The target is a homing endonuclease LAGLIDADG domain-containing protein from Acidiplasma, possibly a single domain of it.

Target sequence: MKGSIYRKRYILAYSENGDELDKYLFYSMGIKRKYRYKNYRIYLANQFNRNNVIKKIEYHGGRVEYVSGTLKKCKKILGSEIIKTLN

Starting nanobody, numbered sequentially rather than by an antibody scheme: QVQLQESGGGLVQAGGSLRLSCKASGIIFSLYNMTWYRQAPGKERELVALINVNGGSFTVDSVKGRFTISRDNVQNTVYLEMNNLKPEDTAVYYCNAELYNSVIQYWGQGTQVTVSS

This is the structural model for those sequences.
């Protein structure tokens, strides 16, 4: 049953090389960036490849901050992180 | 048994060119993304170029316009054509094969590239 059992997993990540990370994840796994703000990125994965995407983010110098089933929750967490790091 | 065997490294003067090759065995080559990494003494290993199973590719900004990655699925080989070499390109270059959409990967032993000024 193609696609009907996929659960969305949005991955909030930090990377000082985010543009390179975007390219790496897209070319290596077909993972698309859904949101970008400064050094933060939100990528869309699913329940089957989430752990692999997390590992690839970390292999390439990124840090995963949060994972959620909705983009909205990731954006809310990002907003909180931005407030904490106002400098 | 999986084996990635790099070749084509060596000593070259600045402005010169080299072509690295990495021949793979023990895998279904067409299912793997192929990546070149490099590591200079005292530095962390860094990505240089990637070519995916569909032939889509990118290079990092520091080598953009000078390095080209390509693959030959008949010969099970990935190439890195390096032009206009600079001393900062001096490093051990590693071939990496990563199963598409997976974390399964294999590494070659590396080939030394030394660029003298």

All structures here are models, and every effect on binding is a prediction drawn from them, not a measurement.

Step 1 makes the substitution F58M in the nanobody's CDR2, and computed binding goes down. F58 lies against K23, Y24 and Y27 on a target helix. Methionine reaches the same residues, and the binder even adds contacts from L47 to target Y24, L50 to S28, and the T59 backbone to K23. A flat, rigid ring probably suits the target's tyrosines better than a flexible chain does. The starting design remains the current lead.

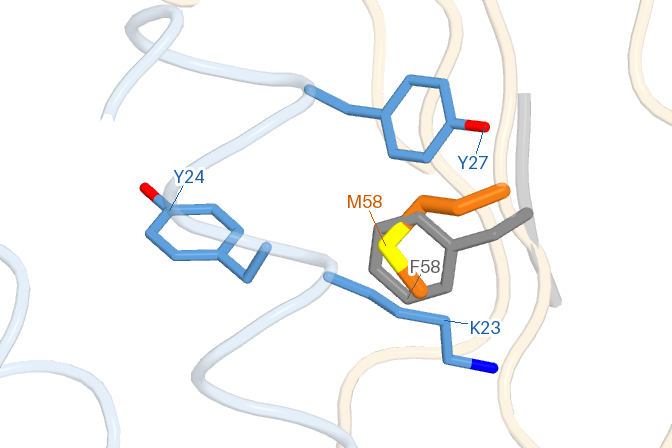
F58M beside target K23, Y24 and Y27, with the old side chain in gray, the new one in orange and target residues in blue. The close-ups each come from a single predicted structure, whose polar contacts are dashed; the description keeps to bonds found in a majority of the models.

Step 2 tries Y100S in CDR3, and computed binding is essentially unchanged. The tyrosine only grazes target S28 and M29, and serine makes no lasting contact. In this design the ring appears to contribute little, and the substitution is not kept.

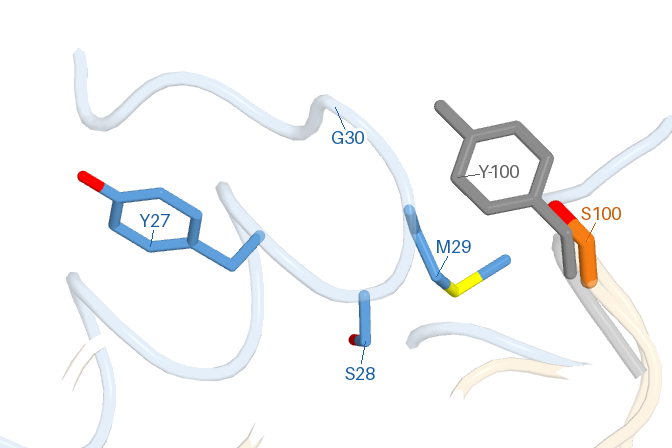
Y100S with target Y27, S28, M29 and G30.

In step 3, F58R is far inferior by the score. The variant cannot be placed reliably on the target, so its contacts are unknown. Arginine would replace the ring that covers target Y24 and Y27 and bring a positive charge near K23, either of which could be costly.

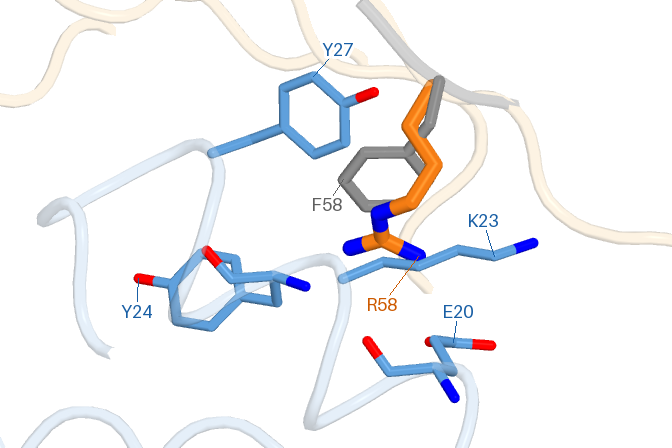
F58R laid onto the earlier design's pose, with target E20, K23, Y24 and Y27.

Step 4 introduces S102R in CDR3, and computed binding falls. Both residues hydrogen-bond to target K56 through their backbone, so the contacts do not explain the loss. Repulsion is a plausible cause, since the arginine arrives near the target's K55 and K56.

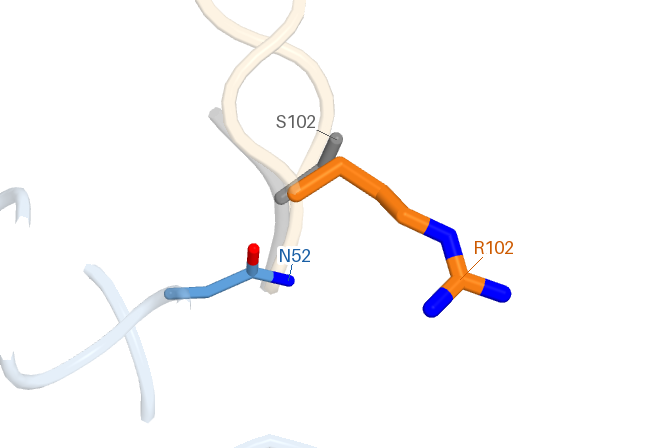
S102R with target N52.

Step 5 pairs S57W in CDR2 with N101G in CDR3, and computed binding goes up. Tryptophan only brushes target Y27, as serine did. Position 101 stays in light contact with target S28, M29 and N52, trading a touch on N49 for one on K56. Glycine may let the loop settle more comfortably, but this step cannot divide the credit. Both substitutions enter the current lead.

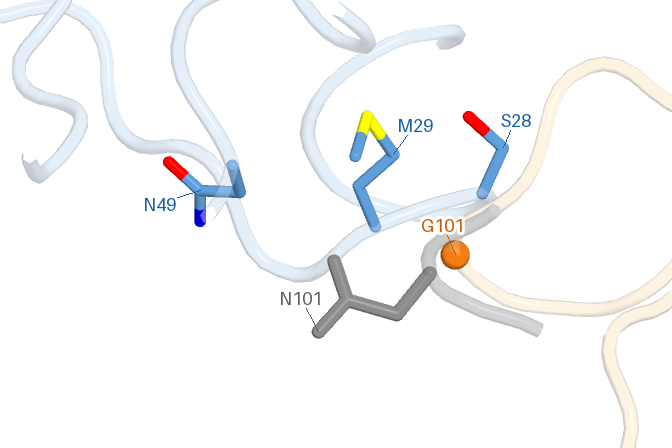
N101G with target S28, M29 and N49.

With N52I in the binder's CDR2, step 6 sends computed binding sharply down. The asparagine hydrogen-bonds to the backbone of target Y27, a bond that isoleucine's side chain cannot make. No dependable binding arrangement emerges for the variant, which suggests that this polar contact helps locate CDR2.

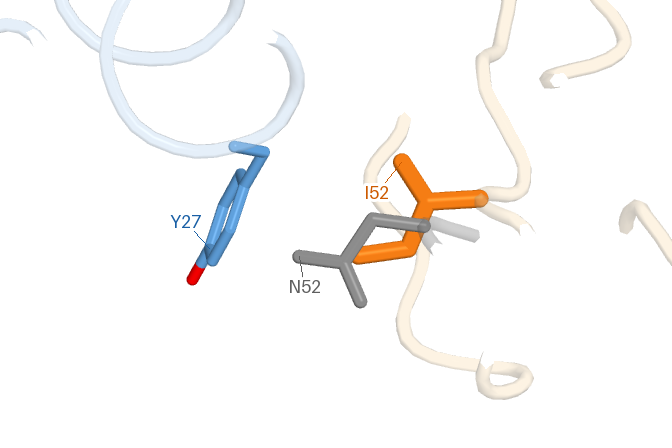
Binder substitution N52I with target Y27.

Step 7 tests S102D, which is superior by the score. The backbone hydrogen bond to target K56 persists, and no new salt bridge appears. Together with the loss from arginine, the gain suggests a general attraction between a negative charge here and the target's nearby lysines. D102 joins W57 and G101 in the current lead.

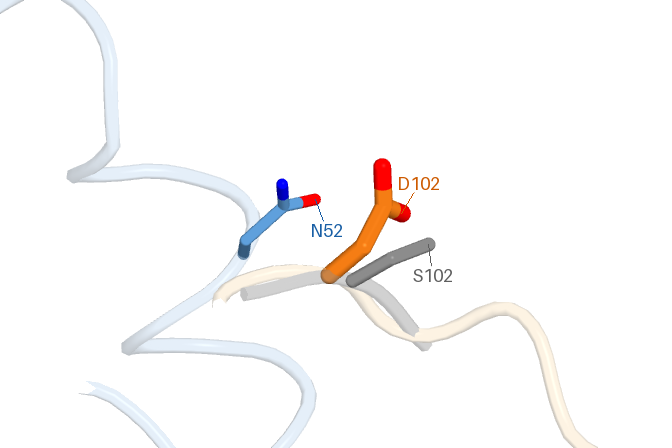
S102D with target N52.

Step 8 combines L50Y in CDR2 with G101P in CDR3, and computed binding drops steeply. In the current lead, L50 nestles against target Y24 and Y27, and G101 now forms a backbone-to-backbone hydrogen bond with S28. The variant has no trustworthy placement. Tyrosine may crowd the leucine's site, while proline lacks a backbone NH and restricts the loop's shape. Either could be responsible, and neither is kept.

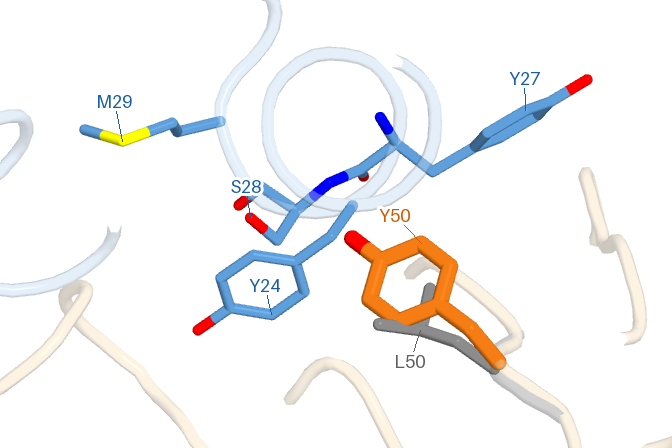
L50Y laid onto the earlier design's pose, with target Y24, Y27, S28 and M29.

Step 9 makes N33D in CDR1, and the result is far inferior by the score. N33 hydrogen-bonds to the backbone of target S28, whereas aspartate only skims Y27 and S28. Binder Y100 also loses its contact with target M29. The two side chains are nearly the same shape, but aspartate cannot donate a hydrogen bond, so the amide is probably what this site needs.

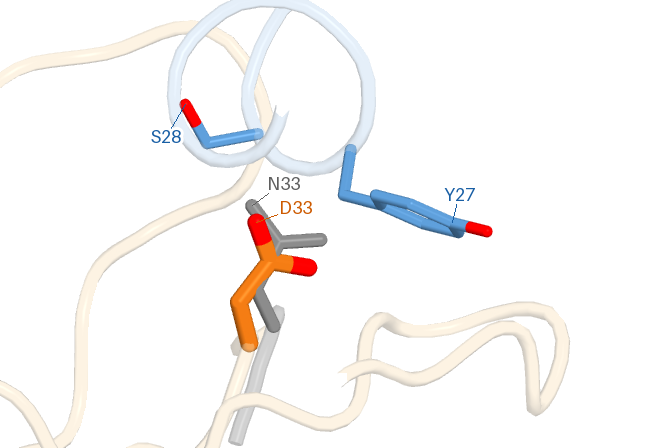
N33D with target Y27 and S28.

Step 10 reverses a CDR3 charge with E98R, and computed binding goes down heavily. E98 makes a hydrogen bond to target Y24 and a salt bridge with K56. The variant's position on the target is uncertain, but arginine would remove the ion pair and set a positive charge opposite the lysine, a likely source of the loss.

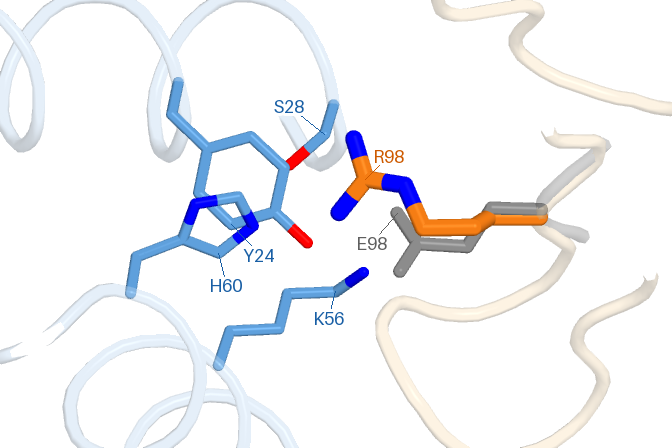
E98R laid onto the earlier design's pose, with target Y24, S28, K56 and H60.

At step 11, Y100R lowers computed binding. Y100 now rests against target S28 and M29, more firmly than in the starting design, and arginine holds no stable contact there. The hydrogen bonds from binder G101 to target S28 and from framework Y37 to target H60 also disappear. The ring seems to have gained a role in supporting the loop since step 2, when serine was tolerated.

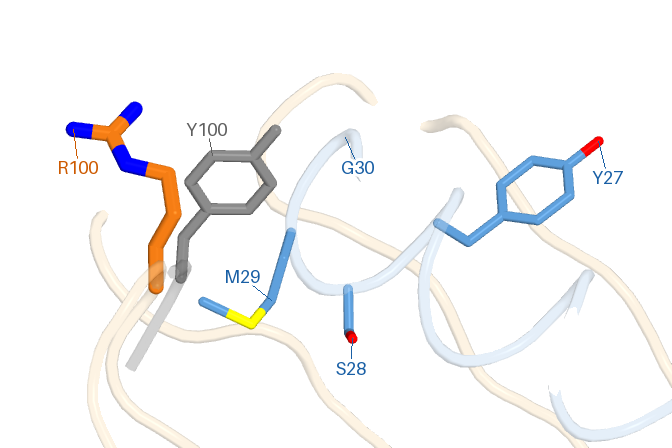
Y100R with target Y27, S28, M29 and G30.

Step 12 changes the binder with N52F in CDR2 and Q105H in CDR3, and the pair is far inferior by the score. The variant does not settle convincingly on the target. Phenylalanine cannot keep the side-chain hydrogen bond to the target Y27 backbone, while Q105 had only a glancing contact with target Y59. Step 6 makes N52F the likelier cause, although Q105H is not tested alone.

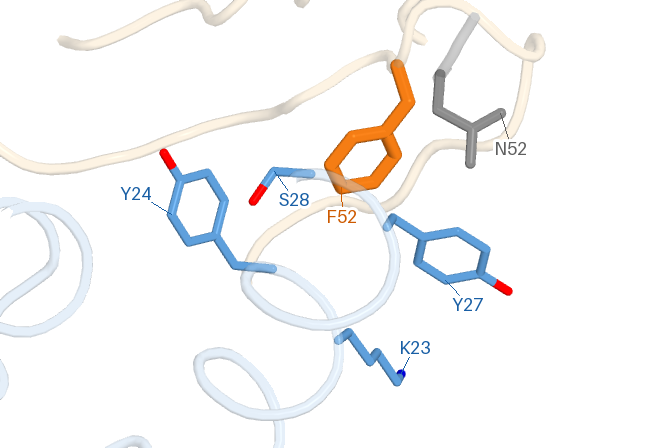
Binder substitution N52F with target K23, Y24, Y27 and S28.

In step 13, Y100F takes computed binding down. Phenylalanine still lies against target S28 but loses M29, and binder G101 again loses its backbone bond to S28. Only a hydroxyl has been removed, so an aromatic ring alone appears insufficient to hold this part of the loop in place.

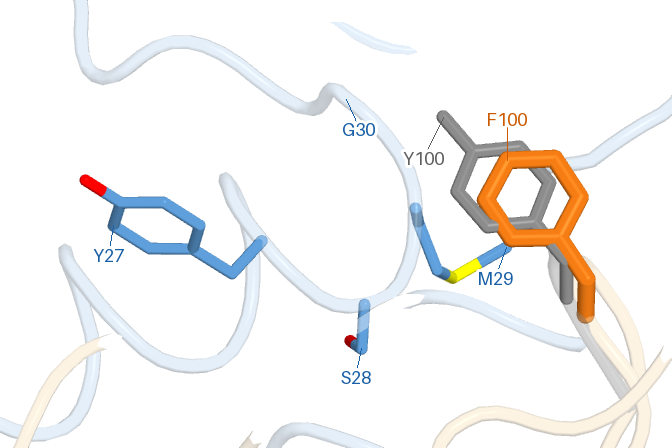
Y100F with target Y27, S28, M29 and G30.

Step 14 enlarges a CDR2 ring with F58W, which is inferior by the score. Tryptophan keeps target K23, Y24 and Y27 and extends to E20. In the framework, however, Y37 loses both its hydrogen bond and its packing with target H60, and V60 leaves target E20. The larger ring may shift the nanobody enough to cost more than it adds.

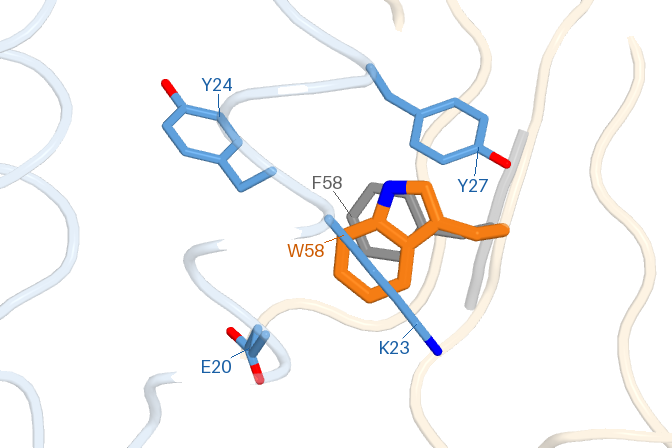
F58W with target E20, K23, Y24 and Y27.

Step 15 tries Y100W, and computed binding holds about level. Tryptophan preserves the contacts with both target S28 and M29, which arginine and phenylalanine did not. Covering both residues may be what matters in this version of the loop. With no clear gain, the current lead keeps Y100.

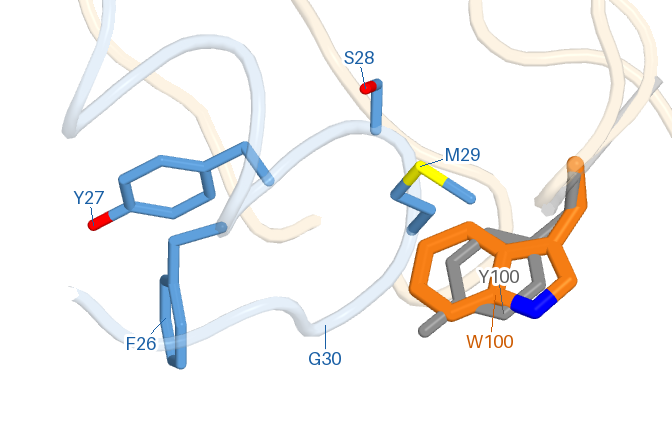
Y100W with target F26, Y27, S28, M29 and G30.

Step 16 places V53P in CDR2, and computed binding rises. Neither valine nor proline makes a persistent contact with the target, but binder Y100 gains a hydrogen bond to the backbone of target G30. The effect is presumably indirect, perhaps through a stiffer CDR2 next to the binder's N52. P53 is carried into the current lead.

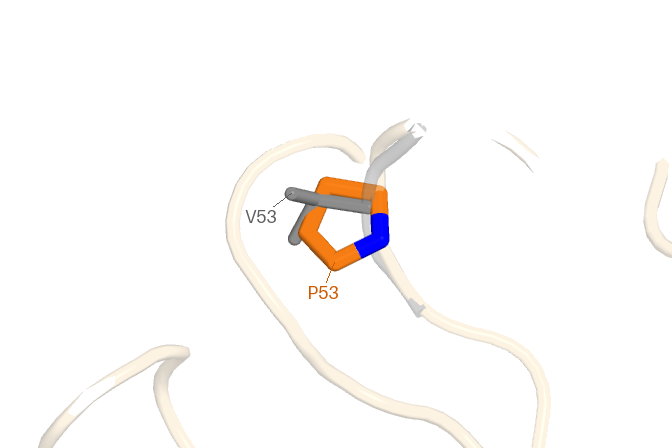
V53P, with no target residue close enough to be drawn.

Step 17 restores the original serine with W57S, and computed binding stays about the same. Either residue makes only slight contact with target Y27. This points to N101G as the source of the gain in step 5, though the surrounding design has changed since then. The current lead retains W57.

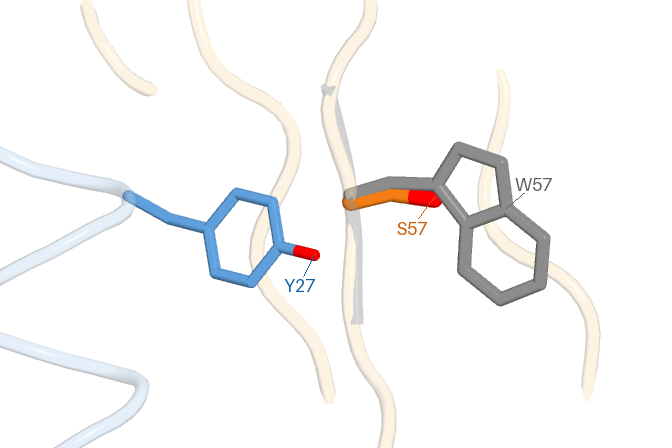
W57S with target Y27.

Step 18 brings together the binder substitutions N52T and D102E, and computed binding falls a long way. Threonine lies against target Y27 without the asparagine's hydrogen bond, and binder N33 loses both its bond and its packing with target S28. New hydrogen bonds from the W57 backbone to target Y27 and from Y100 to the target M29 backbone do not compensate. E102 keeps the negative charge and the backbone bond to target K56, so N52T is the stronger suspect, but the two are not separated. Neither is kept.

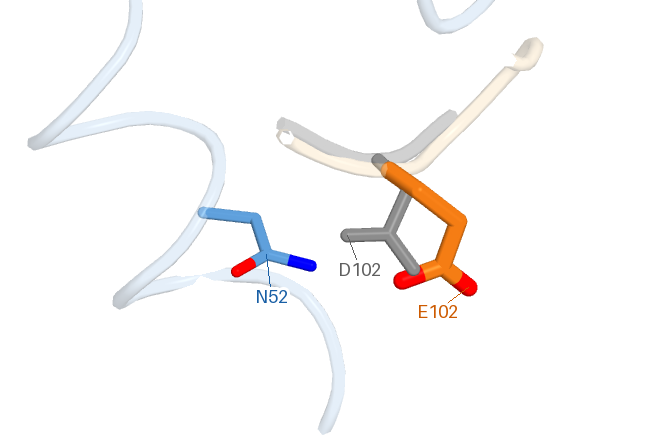
D102E with target N52.

The best design is the one reached at step 16. It carries V53P, S57W, N101G and S102D, and its computed binding is far above that of the start, with a confidently modeled interface.

Final sequence: QVQLQESGGGLVQAGGSLRLSCKASGIIFSLYNMTWYRQAPGKERELVALINPNGGWFTVDSVKGRFTISRDNVQNTVYLEMNNLKPEDTAVYYCNAELYGDVIQYWGQGTQVTVSS

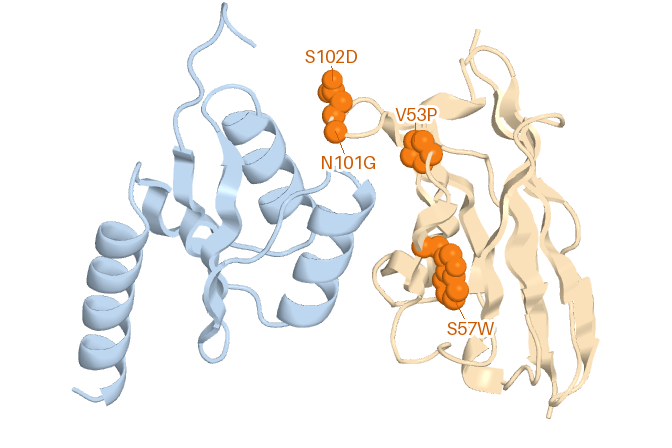
The whole final complex, with the target in pale blue, the binder in pale orange and the side chains that differ from the start as orange spheres.

The predictions favor a binder that hydrogen-bonds to the target's backbone from Y27 to G30. Binder N52 engages Y27 and N33 engages S28, and both positions do best as asparagine among the residues tried. G101 adds a backbone bond to S28, while Y100 covers S28 and M29 and bonds to G30. Tryptophan is an acceptable alternative at 100 in the lead where it is tested.

Target Y24 and Y27 call for closely fitted nonpolar side chains, supplied by binder L50 and F58. Target K56 favors acidic partners, with binder E98 forming the salt bridge and bonding to target Y24, and D102 close by. Around these, binder V103 meets target N52 and K55, and the framework contributes Y37 against target H60, V60 against E20 and a salt bridge from D61 to K23. Proline at binder position 53 appears to help indirectly, while position 57 accepts either serine or tryptophan.

The models argue against arginine at binder positions 58, 98, 100 and 102, against methionine or tryptophan at 58, against phenylalanine at 100, and against giving up the amide at 33 or 52. Extra contacts are not expected to help when they come at the cost of these fitted rings and hydrogen bonds.